The target was a putative zinc-binding protein from Colwelliaceae.

Target sequence: MKNNKPLVFSCSGCSHLATMANDIALTLDSDGIAEMSCISWLMAASDEKIKAKCLGRKVILIEGCGDSCSQDCLIKAGVNIDAHFNISDLGFIARSASDGSLQENSIAMAHVYAELSRLGLSTT

Starting nanobody, numbered sequentially along the chain: QVQLVESGGGLVQPGGRLRLSCAASGFTSPPAYTQWYRQSPGTERELVAAILGVIDRTDYGDSVKGRFTISRDNAKTTVYLEMNSLKPEDTATYYCSAFQSLGQYWGRGTQVTVSS

Every structure here was computed, and every statement about binding came from a prediction rather than a measurement.

Round 1 made the mutation Q100K in the binder's CDR3, where the glutamine lay against target D31. The change was predicted to leave affinity about where it was. The lysine kept the contact and added a salt bridge to D31, but an exposed ion pair may barely repay the cost of shedding water. The starting design remained the template, the best design so far and the basis for the next round.

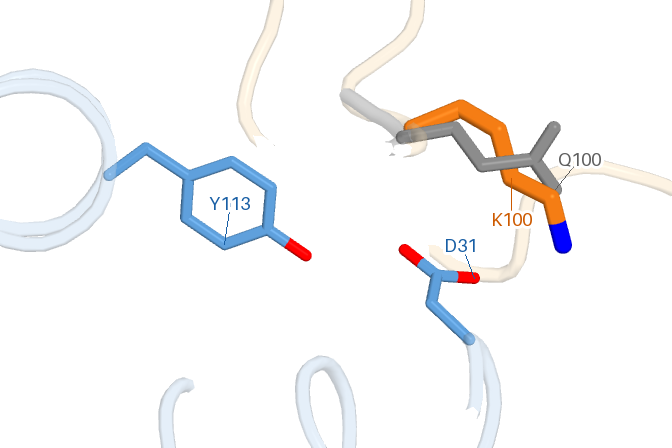
Q100K near target D31 and Y113, with the old side chain in gray, the new one in orange and target residues in blue. In every panel, a dashed line is a polar contact in that particular model; the text follows the consensus of the predictions, so the two can differ.

Round 2 combined Y33N in CDR1 with F99Y in CDR3. Binder Y33 rested on target M109, and binder F99 on target M109, A110 and Y113. In the prediction, Y33N/F99Y made binding far weaker. The variant could not be placed reliably on the target, so its contacts were unknown. Both mutations added polarity at a hydrophobic patch, a plausible cause, though their effects could not be separated.

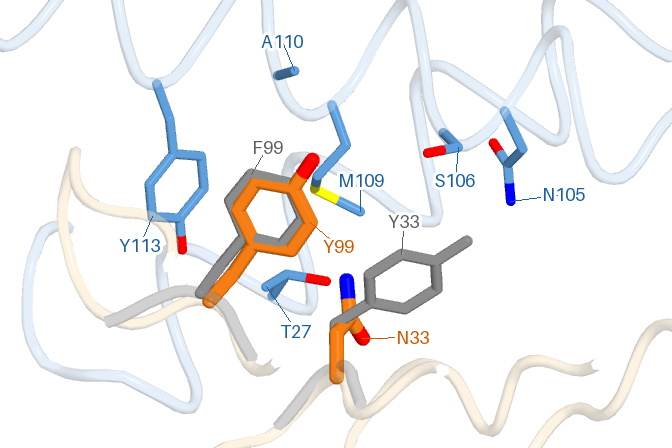
Y33N/F99Y laid onto the template's pose, near target M109, A110 and Y113.

Round 3 tested D59N in CDR2. The aspartate touched target L102 and hydrogen-bonded to its backbone. Against the template, the computed outcome was a wash. The asparagine still touched that leucine but lost the hydrogen bond, suggesting that neither this bond nor the negative charge offered much net benefit.

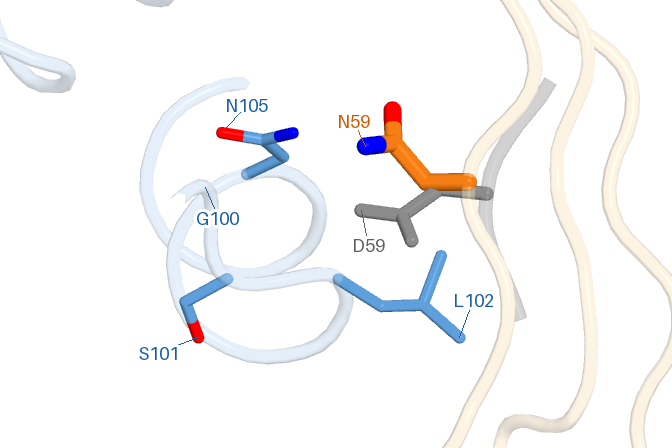
D59N beside target G100, S101, L102 and N105.

Round 4 paired L52H with D59T, both in CDR2. Binder L52 lay across target D23, L26 and T27, while D59 met target L102. The variant was predicted to be about as effective a binder as the template. The histidine touched D23 and L26 and hydrogen-bonded to T27 and the D23 backbone, and the threonine kept only the packing on target L102. Binder S29 gained a hydrogen bond to the backbone of target S30, but binder I55 and R57 lost their packing on target L26 and D23, respectively. Gains and losses may have cancelled.

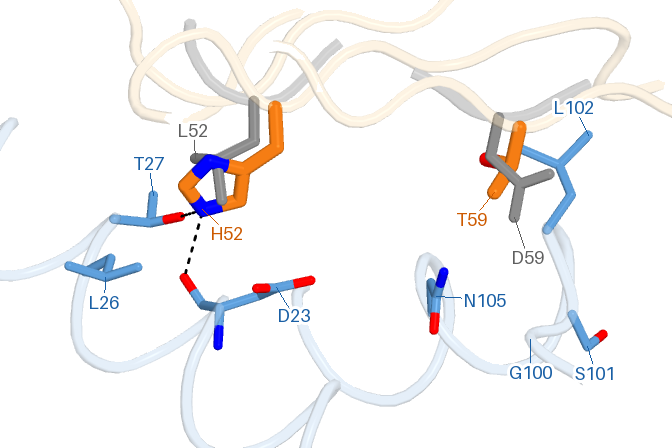
L52H/D59T with target D23, L26, T27, L102 and N105.

Round 5 introduced S101L in CDR3, at a serine that only grazed target I33. This was expected to leave the binder about as able to bind as before. The leucine settled against I33, but binder Q100 came away from target D31 and binder L102 from target Y113. The larger side chain seemed to win its contact at its neighbours' expense.

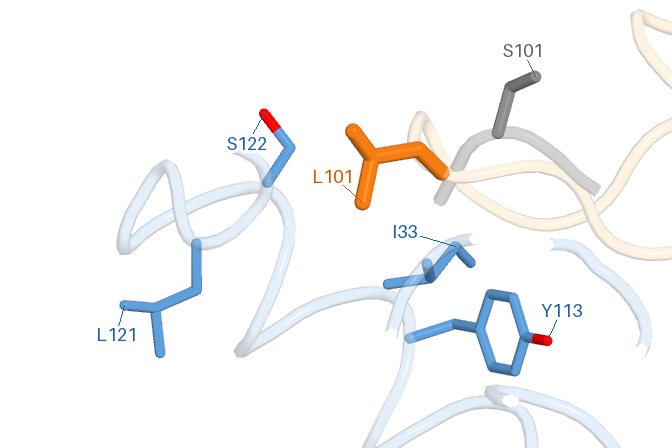
S101L near target I33, Y113, L121 and S122.

Round 6 tried A32Y in CDR1. The alanine sat against target T27, and its backbone hydrogen-bonded to target D31. As modelled, the variant engaged the target less strongly than the template did. The tyrosine touched target S30 and kept neither original contact. The ring was probably too bulky for a spot where the loop approached the helix closely.

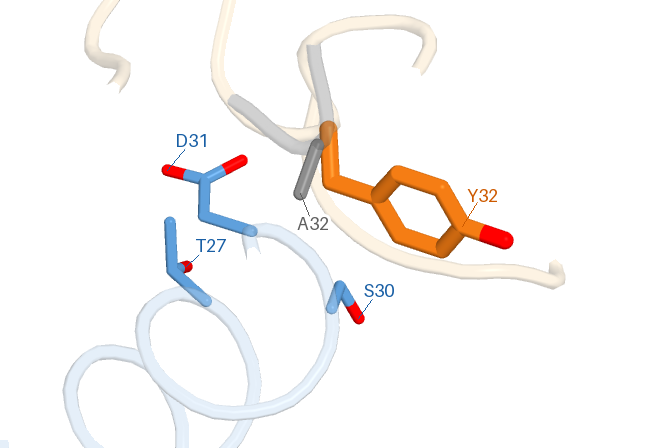
A32Y beside target T27, S30 and D31.

Round 7 made D59Q, again replacing the aspartate that met the side chain and backbone of target L102. The change increased the binder's predicted affinity. The glutamine stayed against that leucine and formed a hydrogen bond to target N105. Since asparagine had brought no gain, removing the charge was apparently not enough, and the extra methylene may have placed the amide better. D59Q became the template.

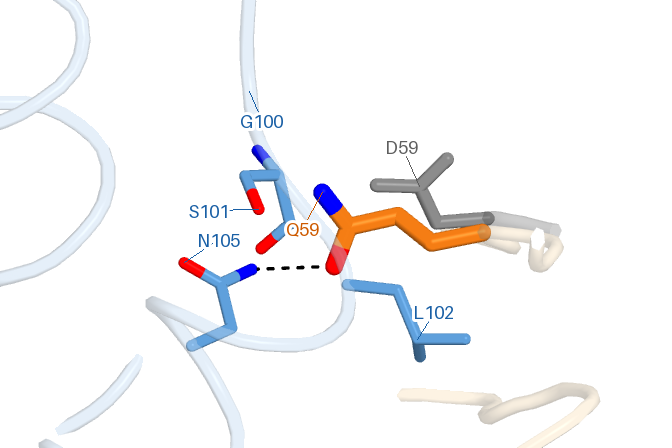
D59Q among target G100, S101, L102 and N105.

Round 8 tested F99L, at the CDR3 ring that covered target M109, A110 and Y113. The mutation made predicted binding essentially no different. The leucine retained M109 and Y113 but not A110. Elsewhere, binder Q59 gained packing on target N105, and the backbone of binder A32 lost its bond to target D31. A smaller hydrophobic side chain seemed adequate here, though the template kept phenylalanine.

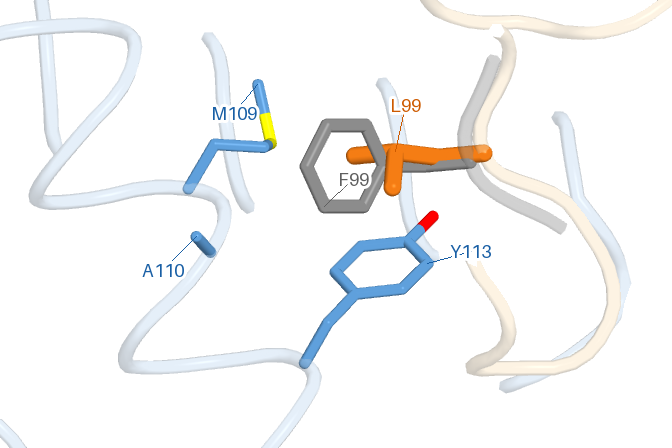
F99L against target M109, A110 and Y113.

Round 9 joined V54A in CDR2 to Q100K. The valine touched target S30, and the glutamine target D31. Relative to the template, the predicted outcome was a gain. The alanine lay against target L26, the lysine formed a salt bridge with D31, and the backbone hydrogen bond to D31 now came from binder S101 instead of A32. Q100K alone had been neutral in the starting design, but V54A was never tested alone, so the gain could have come from either mutation in this setting or from both. Both entered the template, alongside D59Q.

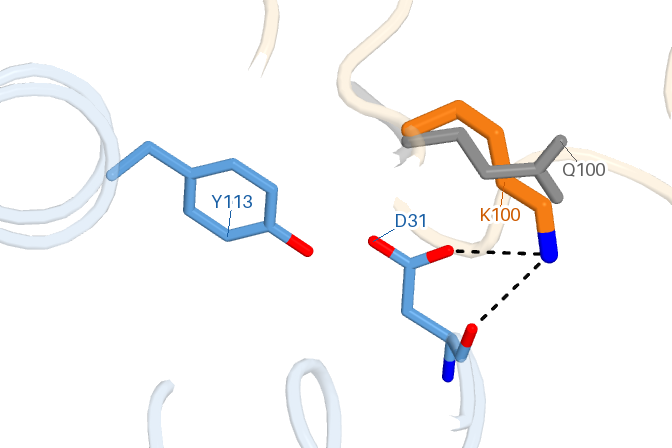
The Q100K mutation of V54A/Q100K, with target D31 and Y113.

Round 10 made Y33F, removing just the hydroxyl from the CDR1 ring that rested on target M109. The variant was predicted to be a weaker binder than the template. The phenylalanine still met M109, and the backbone bond to target D31 passed from binder S101 back to A32. These contacts did not readily explain the loss, although the result suggested a role for the hydroxyl.

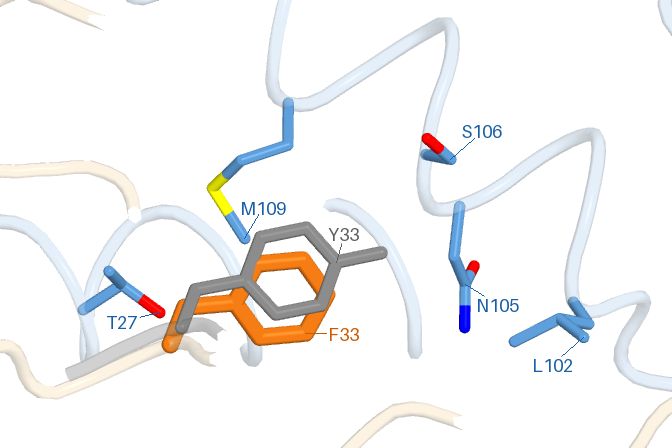
Y33F with target T27, L102, N105, S106 and M109.

Round 11 combined Y33L with L102A in CDR3. Binder Y33 lay on target M109, and the binder's own L102 nestled among target I33, Y113, L116 and S117. The pair was expected to leave the binder less able to bind. L33 still reached M109, but A102 found no stable partner, and binder S101 lost its backbone bond to target D31. Shrinking either side chain could have cost buried surface, and the template was kept.

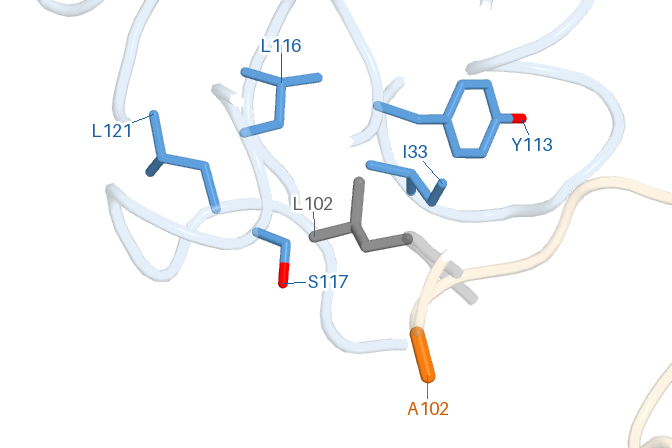
The L102A mutation of Y33L/L102A, near target I33, Y113, L116 and S117.

Round 12 tested Q59N/S101F. Binder Q59 touched target L102 and hydrogen-bonded to target N105, while the backbone of binder S101 bonded to target D31. In the model, this variant engaged the target less strongly than the template did. The asparagine preserved the glutamine's contacts, whereas the phenylalanine made no lasting contact and binder A32 took over the bond to D31. An ill-fitting ring could have been responsible, but so could the shorter amide, which had already done less well than glutamine.

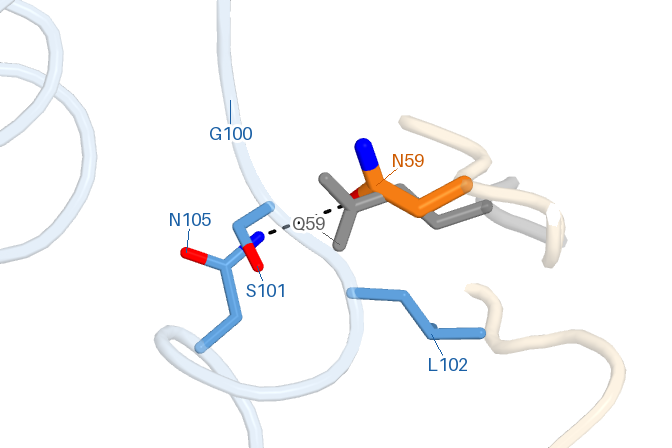
The Q59N mutation of Q59N/S101F, beside target G100, S101, L102 and N105.

Round 13 made Y33T/K100R, replacing the tyrosine on target M109 and the lysine paired with target D31. Together, the changes sharply decreased predicted affinity. The threonine only brushed target T27 and M109. The arginine kept the salt bridge and hydrogen-bonded to the D31 backbone, while binder A32 again replaced S101 as a partner of D31. Losing the tyrosine seemed the likelier cause, given Y33F, though neither mutation was isolated.

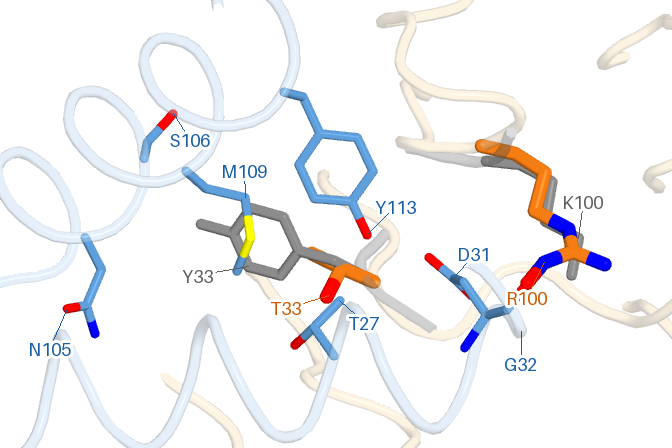
Y33T/K100R with target T27, D31, M109 and Y113.

Round 14 brought together I55G and Q59D in CDR2. The isoleucine leaned on target L26, and the glutamine met target L102 and N105. The pair made computed binding far weaker. The glycine had no consistent contact, and the aspartate touched target L102 without bonding to N105. Binder A50 also moved against target L102. Undoing the round 7 mutation probably contributed, and glycine may have added to the loss by uncovering L26 and loosening the loop.

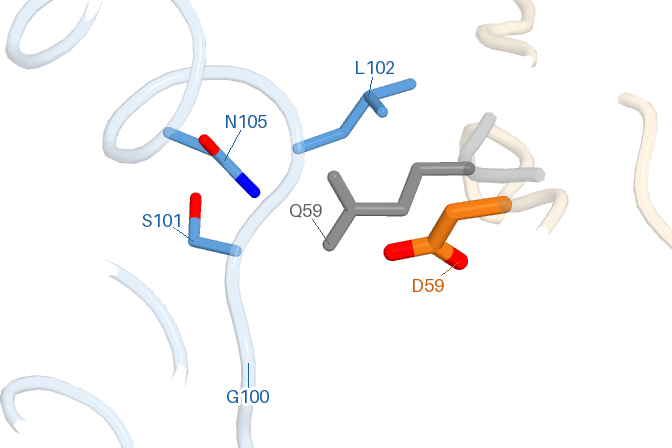
The Q59D mutation of I55G/Q59D, near target G100, S101, L102 and N105.

Round 15 tried A50Y/L102N. Binder A50, in CDR2, scarcely reached target L102, while binder L102 occupied the patch formed by target I33, Y113, L116 and S117. Compared with the template, the predicted outcome was a large loss. Y50 lay against target L102 and N105, and binder N102 held no stable contact. Binder Y33 replaced Q59 in bonding to N105, A32 replaced S101 in bonding to target D31, and binder S101 met target I33. The new ring may have crowded Q59, and asparagine was probably a poor match for a largely hydrophobic patch.

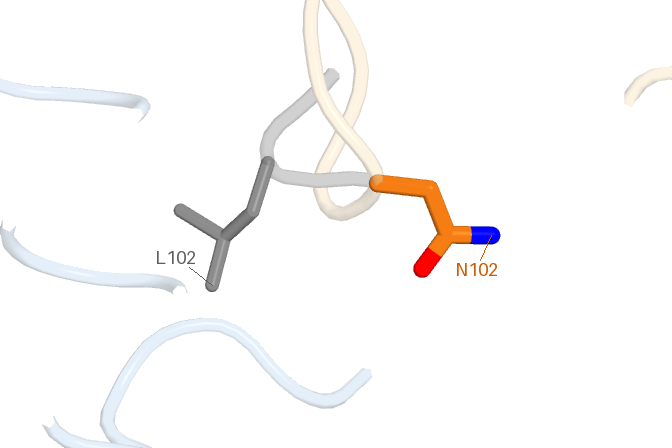
The L102N mutation of A50Y/L102N, with the earlier binder laid onto the new pose and no target residue near enough to draw.

Round 16 tested Y33V/I55V, at the binder residues resting on target M109 and L26, respectively. This variant was predicted to bind more weakly than the template. V55 kept its contact with L26, but binder V33 touched target T27 instead of M109. Valine was probably too short to stand in for the tyrosine, although trimming I55 may also have mattered.

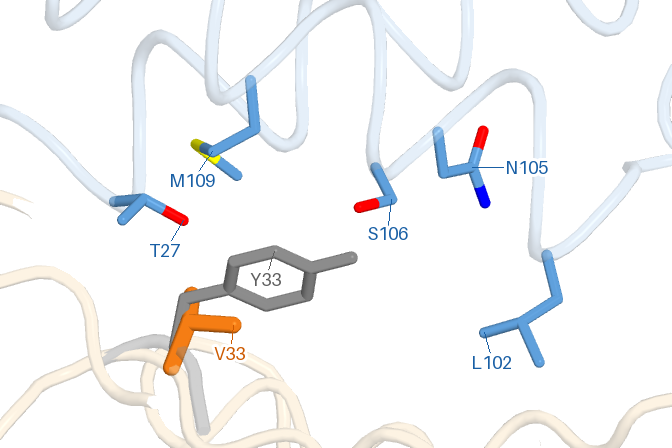
The Y33V mutation of Y33V/I55V, with target T27, N105, S106 and M109.

Round 17 combined L52N with K100R. In the template, binder L52 touched target D23, and K100 formed its salt bridge with target D31. The variant was expected to be far better able to bind the target. The asparagine hydrogen-bonded to target T27, and the arginine kept the salt bridge while extending to target I33. Binder I55 gained contact with target D23, binder R57 formed a salt bridge with target D99, and A32 replaced S101 in the backbone bond to D31. Binder L102 drew away from target I33 and Y113.

A small polar residue may have suited the surface around D23 and T27, letting CDR2 settle. Yet histidine had also bonded to T27 without a gain, and arginine had appeared in a much weaker predicted binder, each with another mutation. The credit therefore stayed with the pair, and both were carried forward.

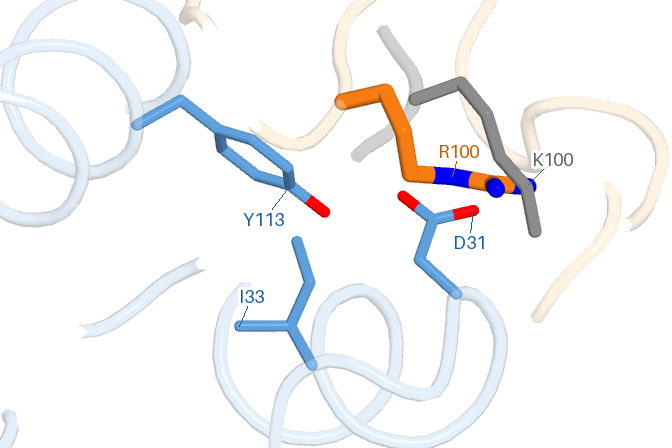
The K100R mutation of L52N/K100R, with target D31, I33 and Y113.

The best design overall was this variant, carrying L52N/V54A/D59Q/Q100R relative to the start. It had a confidently modelled interface and was predicted to bind far better than the starting nanobody.

Final sequence: QVQLVESGGGLVQPGGRLRLSCAASGFTSPPAYTQWYRQSPGTERELVAAINGAIDRTQYGDSVKGRFTISRDNAKTTVYLEMNSLKPEDTATYYCSAFRSLGQYWGRGTQVTVSS

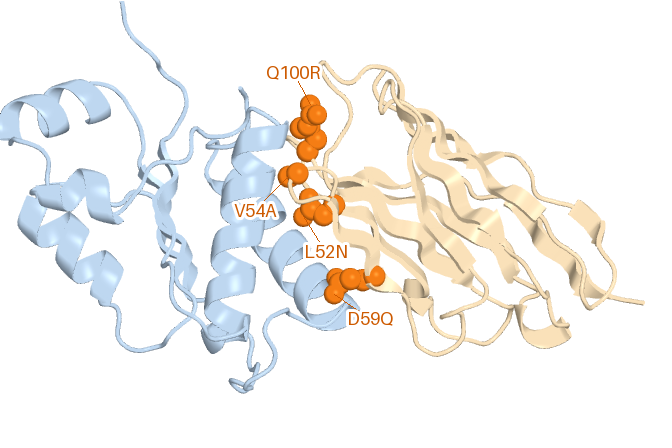
The final complex, with the target in pale blue, the binder in pale orange and the side chains that differ from the start as orange spheres.

Taken together, the predictions favored hydrophobic cover for the target helix bearing M109, A110 and Y113. At binder position 33 they preferred tyrosine, since every variant replacing it fared worse, even with phenylalanine alone. Position 99 accepted phenylalanine or leucine. Binder Q35 and Y37 hydrogen-bonded to target S106, and binder L47 lay on target L102, in both the starting and final designs, but none was tested.

Around that core, the predictions favored well-placed polar groups: glutamine at binder position 59 for target N105 and the G100 backbone, and asparagine at 52 for target T27 together with arginine at 100 for target D31. Binder R57 paired with target D23 and D99, I55 covered target D23 and L26, and the backbone of binder S101 finally bonded to target S117 and S122. Alanine at 54 was supported only in combination.

The predictions argued against bulk at binder position 32 and, less certainly because other mutations came along, against large rings at 50 and 101, glycine at 55, and small or polar replacements for binder L102, although that leucine was no longer a main contact in the final model. An added contact often brought no predicted gain, particularly when neighbouring residues gave up their own.